# Side-chain swaps in a minibinder against a Hymenobacter META domain protein

The target is a META domain-containing protein from Hymenobacter: MRIPLLFTTITTAALLGSCATREPAETNQTPATAATPLRGTYWVLHQLGNSAVTTPADSQELYLTLSADSSNSAQGQAGCNRFRGRFTLAANDQLSFSPLMSTKMACPRLALESRYISALEGTTRYQLAGDTLRLLGAPAGTQVVAQFHAGTAPE

The starting design is a 65-residue minibinder: NPLFRPRFRYWYDPRTGRWYGNLWFYDRDGRLLGEEEMTARSRDDLLEFARFLQDEFEEYMRRLQ

The site comprises the target's strand residues Q75, R82, R84, R86, M101, S102 and T103, and its loop residues P99, L100 and K104. The binder's third strand pairs with the backbone of target S102 and K104, while its helix lies across M101, T103 and the arginines.

All structures and outcomes here reflect how a structure prediction model sees the interface, and none is a laboratory measurement. Each step applies one or more swaps to the best design so far, called the template, and is judged against it. Swapped positions always belong to the binder.

## Step 1: F49E

Checked in silico, F49E looks like a major downgrade. In the template, helix residue F49 rests against target R84, M101, S102 and T103. With glutamate there, the model cannot place the binder reliably. Despite the nearby arginine, a carboxylate seems a poor substitute for a broad nonpolar ring.

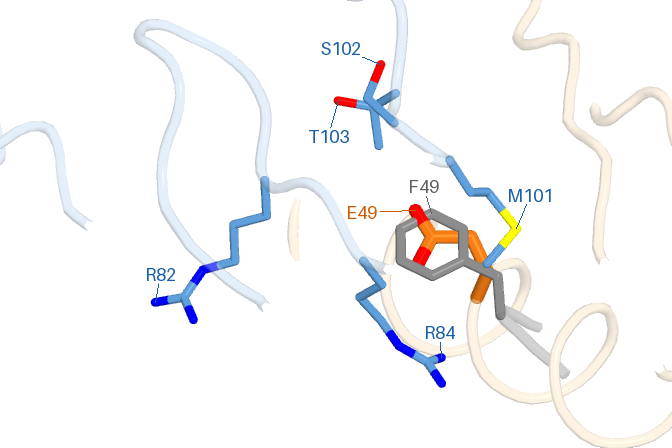
F49E is shown with the old side chain in gray, the new one in orange, and target R82, R84, M101, S102 and T103 in blue. The close-ups each come from a single predicted structure, whose polar contacts are dashed; the text follows the consensus of the predictions, so the two can differ.

## Step 2: L53Y

For L53Y, the prediction is a large loss of binding relative to the template. L53, one helical turn beyond F49, touches target T103, whereas the variant has no dependable bound arrangement. The space that accommodates leucine may be too tight for tyrosine, or ill suited to its hydroxyl.

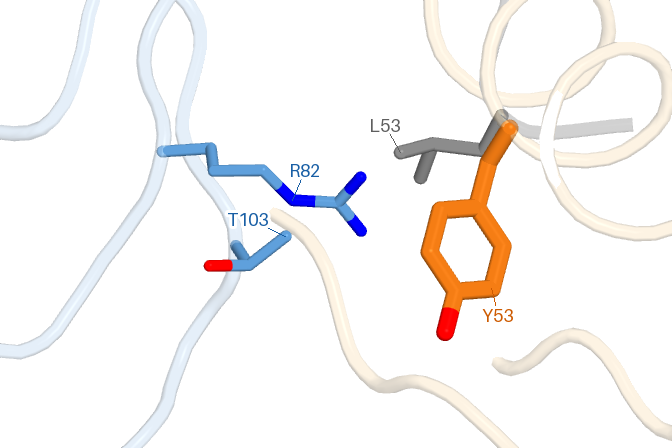
L53Y is shown beside target R82 and T103.

## Step 3: F49L

According to the structural model, F49L decreases binding. Leucine keeps the contacts with target M101 and S102 but no longer reaches R84 or T103, and a new contact between binder E37 and target K104 does not compensate. Hydrophobicity alone thus appears insufficient, and the ring's size and flat shape probably matter too.

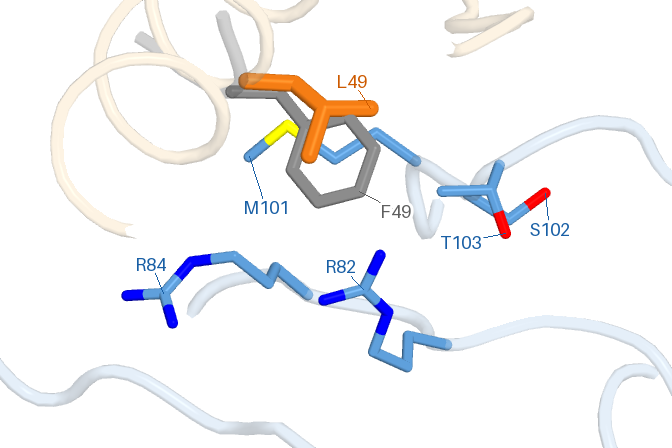
F49L is shown with target R82, R84, M101, S102 and T103.

## Step 4: F49K

Evaluated computationally, F49K looks like a severe downgrade. The ring's contacts with target R84 and M101 through T103 give way to an uncertain placement of the whole binder. Both charges fare worse than leucine at position 49, which suggests a cost for burying a charged group here.

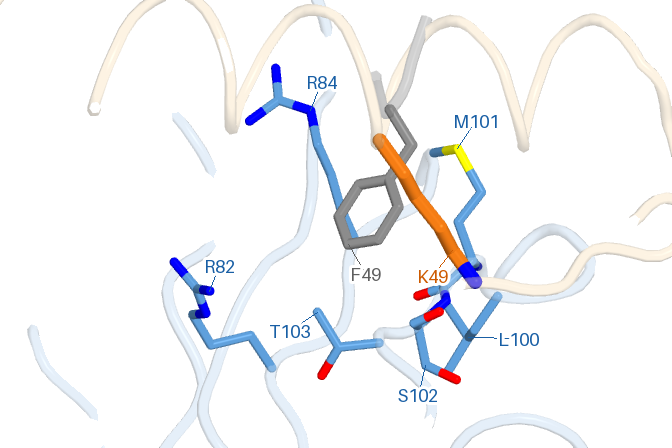
F49K is laid onto the template's pose, with target R82, R84 and L100 through T103.

## Step 5: R15E, E37Y and F49L

With R15E, E37Y and F49L together, predicted binding falls far below the template's. Binder loop residue R15 has no steady target contact, E37 shares a backbone hydrogen bond with target K104, and F49 covers the middle of the site. The variant yields no convincing complex. Since F49L alone is less damaging, one or both of the other swaps probably add to the loss.

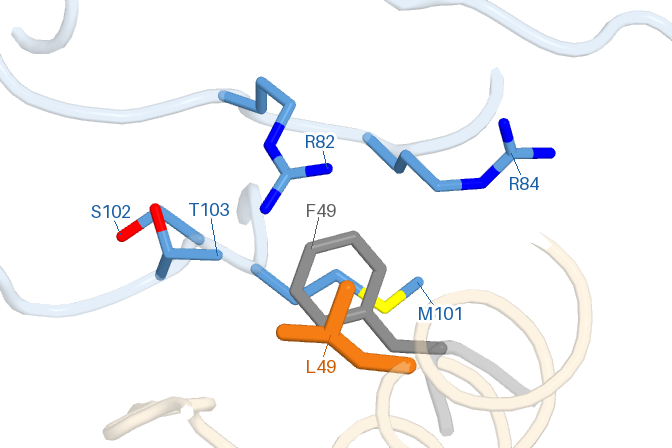
The F49L swap of this combination is shown with target R82, R84, M101, S102 and T103.

## Step 6: F52Y

The model predicts that F52Y increases binding. F52, on the helix, lies against target R84. Tyrosine preserves that contact and adds a hydrogen bond to target Q75. The gain plausibly comes from giving a nearby amide a polar partner while leaving the aromatic ring in place. This variant becomes the template.

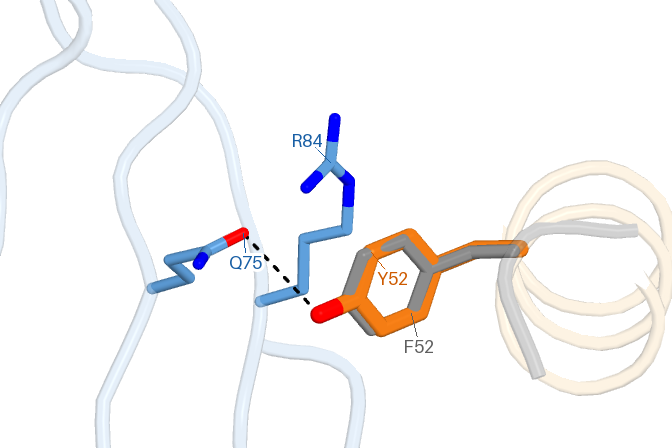
F52Y is shown with target Q75 and R84.

## Step 7: R9K, E37K and F49V

In silico, the combination of R9K, E37K and F49V looks like a steep downgrade. Binder R9 makes no lasting target contact, while E37 and F49 engage the target as before. After the swaps, no binding mode emerges with confidence. Small, branched valine is a natural suspect given the earlier results at position 49, but this step does not isolate it.

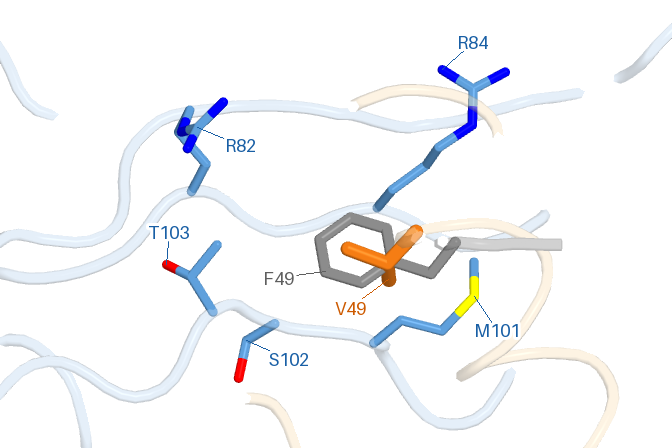
F49V is laid onto the template's pose, with target R82, R84, M101, S102 and T103.

## Step 8: E56L

For E56L, the computed result is a loss of binding relative to the template. Helix residue E56 both lies against target R82 and forms a salt bridge with it. Leucine retains the contact but cannot pair with the charge, so the carboxylate appears to be what is missed.

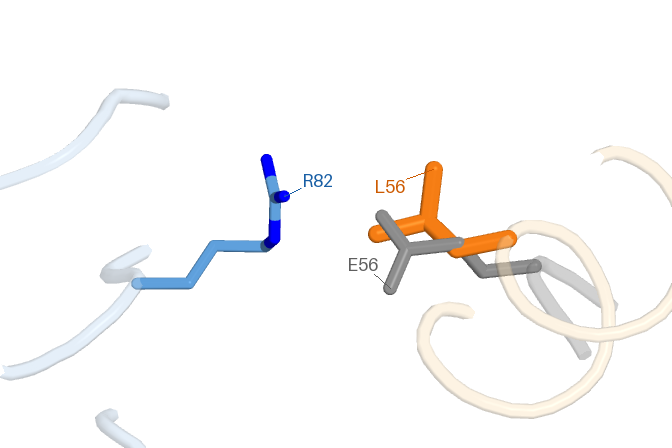
E56L is shown beside target R82.

## Step 9: D45E, L53D and E56W

According to the model, D45E, L53D and E56W together greatly decrease binding. In the template, D45 pairs with target R86 and touches M101, L53 meets T103, and E56 pairs with R82. The variant's placement is unresolved. Putting a charge in place of leucine and removing a partner of R82 could both be costly, though no swap can be singled out.

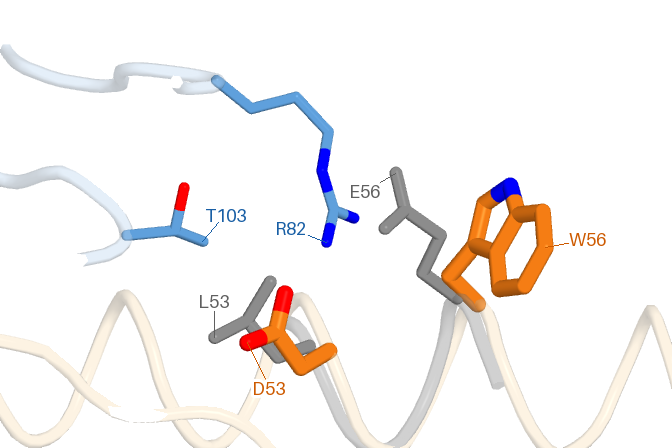
E56W and L53D are laid onto the template's pose, with target R82 and T103.

## Step 10: E36V, L53M and E56A

Checked computationally, the variant with E36V, L53M and E56A looks much worse. Binder E36 and E56 form salt bridges to target R82 from the third strand and the helix respectively, and L53 contacts target T103. The model finds no reliable complex after the swaps. Stripping R82 of its acidic partners is a likely cause, although methionine may contribute.

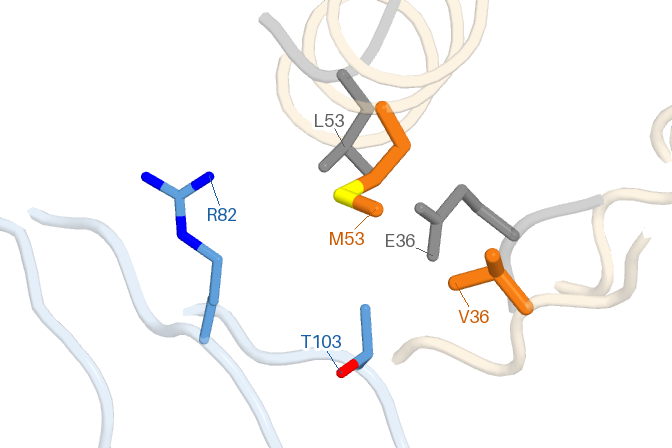
E36V and L53M are shown with target R82 and T103.

## Step 11: E36L

For E36L, the prediction is a large loss of binding. Leucine cannot reproduce the salt bridge to target R82, and the binder's position becomes uncertain. The same substitution costs less at position 56, suggesting that E36 is the more important partner of this arginine.

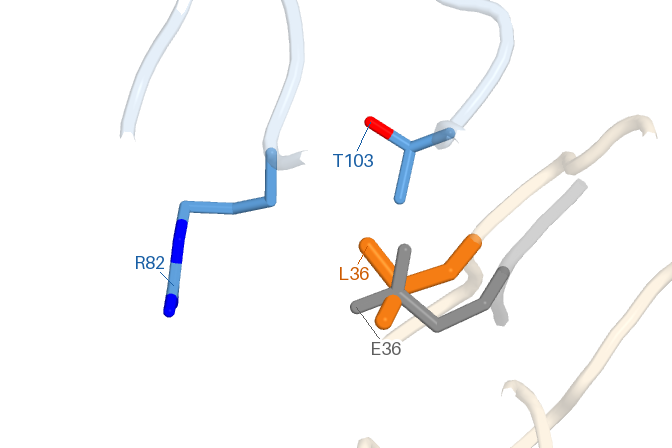
E36L is shown with target R82 and T103.

## Step 12: R9K, E37K and R41K

In the structural model, R9K, E37K and R41K together increase binding. K37 keeps the backbone hydrogen bond to target K104 and now also rests against that residue. K41 touches target P99 as the arginine did, and position 9 still has no steady partner. Elsewhere, binder R18 gains a hydrogen bond to the backbone of target L100.

The credit cannot be divided, and all three swaps join F52Y in the template. Because R9K and E37K also occur in step 7, F49V becomes a likelier cause of that earlier loss.

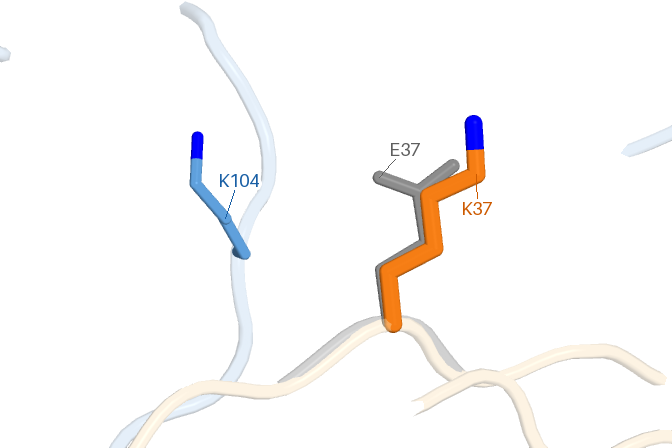
E37K is shown with target K104, the earlier binder laid onto the variant's pose.

## Step 13: T39Y, E56V and E59H

Assessed in silico, the set of T39Y, E56V and E59H looks like a downgrade. Y39 keeps threonine's backbone bond to target S102 and its contact with K104, and adds packing against S102. V56 touches target R82 without the former salt bridge, and position 59 remains disengaged.

Binder Y52 gains a contact with R82, but E36 loses its salt bridge there, and the R18 and K37 contacts acquired in step 12 disappear. The added packing apparently fails to offset these losses.

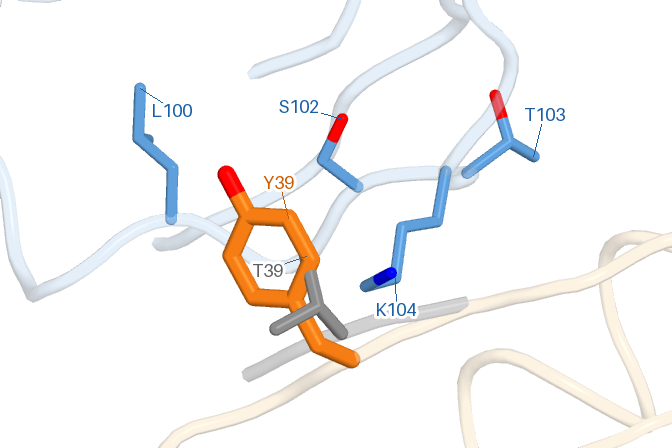
T39Y is shown with target L100, S102, T103 and K104.

## Step 14: L32K, L33E and E35I

With L32K, L33E and E35I, modelled binding falls below the template's. These positions, in and just before the third strand, have no steady target contact in either design. Nevertheless, binder E36 loses its salt bridge to target R82, and binder L53 its contact with target T103. The effect seems indirect, and the contacts do not show how it arises.

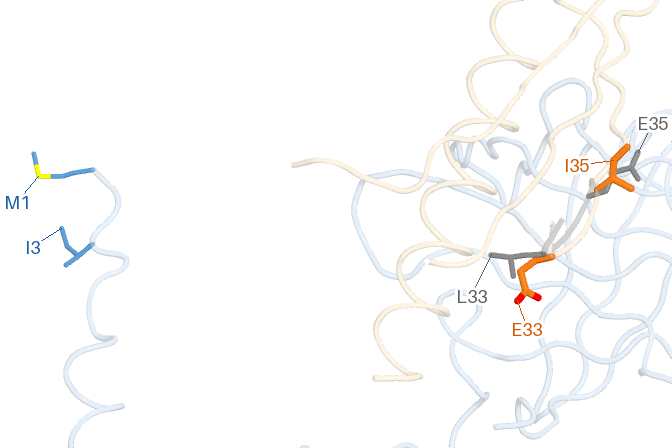
L33E and E35I are shown with target M1 and I3.

## Step 15: R18Y, K41V and E56Y

The model predicts that R18Y, K41V and E56Y sharply decrease binding. They replace the residues that hydrogen-bond to target L100, touch P99 and pair with R82, respectively, and the variant cannot be positioned with confidence. Losing the acid at position 56 fits step 8, but the share of each swap is unknown.

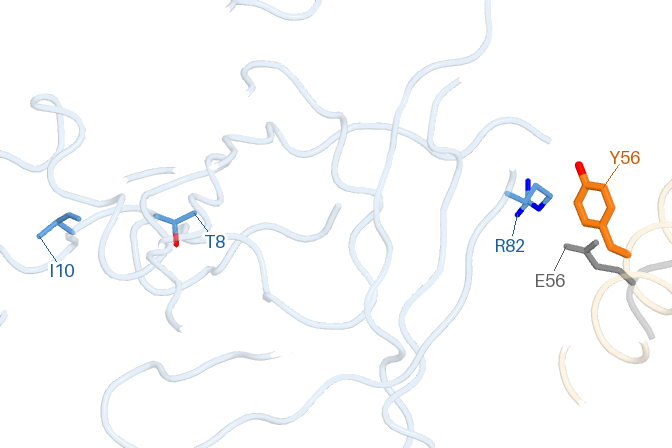
E56Y is shown with target T8, I10 and R82.

## Step 16: M38Q, E56W and Y60G

By computation, the combination of M38Q, E56W and Y60G looks like a major downgrade. Binder M38 only grazes target S102, T103 and K104, E56 pairs with target R82, and Y60 has no steady target contact. No trustworthy complex results. Beyond the removal of the acid, glycine may destabilize the helix and glutamine may disturb the binder's own packing.

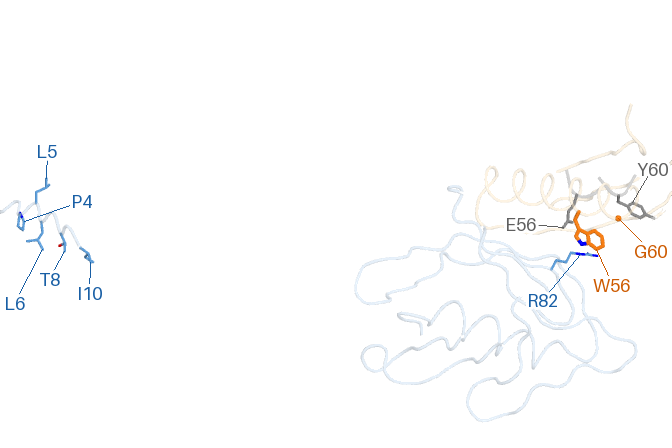
E56W and Y60G are shown with target P4, L5, L6, T8, I10 and R82.

## Step 17: P2R

For P2R, predicted binding is roughly on a par with the template's. Neither proline nor arginine at this loop position engages the target consistently, which fits the neutral result. The swap is not carried forward.

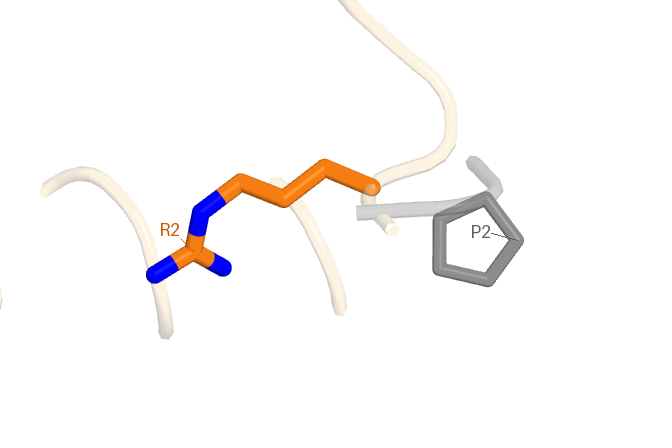
P2R is shown with no target residue close enough to be drawn.

## The design with R9K, E37K, R41K and F52Y

The best design overall carries the swaps from steps 6 and 12: NPLFRPRFKYWYDPRTGRWYGNLWFYDRDGRLLGEEKMTAKSRDDLLEFARYLQDEFEEYMRRLQ

It is predicted to bind far better than the starting design, and its interface is modelled with confidence.

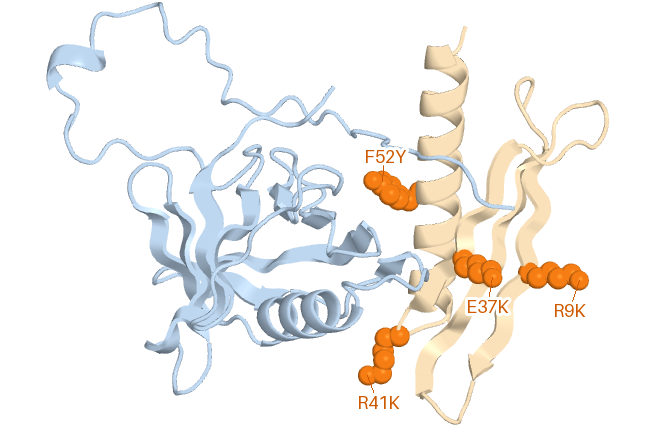
The whole complex is shown with the target in pale blue, the binder in pale orange, and the side chains from R9K, E37K, R41K and F52Y as orange spheres.

On the binder's helix, the predictions favor phenylalanine at position 49, spanning target R84 and M101 through T103. They also favor tyrosine at 52, which lies against target R84 and hydrogen-bonds to Q75, and leucine at 53 against target T103. Target R82 is best served by glutamates at both 36 and 56, with 36 the more sensitive. Binder E48 pairs with target R86 and binder D45 touches target M101, though neither is tested alone.

Along the third strand, binder positions 37 and 39 bond to target K104 and S102 through the backbone, which appears to leave some freedom in their side chains. Lysines at 9, 37 and 41 are favored as a group, accompanied by a hydrogen bond from binder R18 to target L100.

The predictions disfavor a charged or smaller residue at 49, tyrosine at 53, and trading either acidic partner of target R82 for a hydrophobic side chain. They also suggest caution at binder positions 32, 33 and 35, where residues with no steady target contact can still disturb the interface when changed together.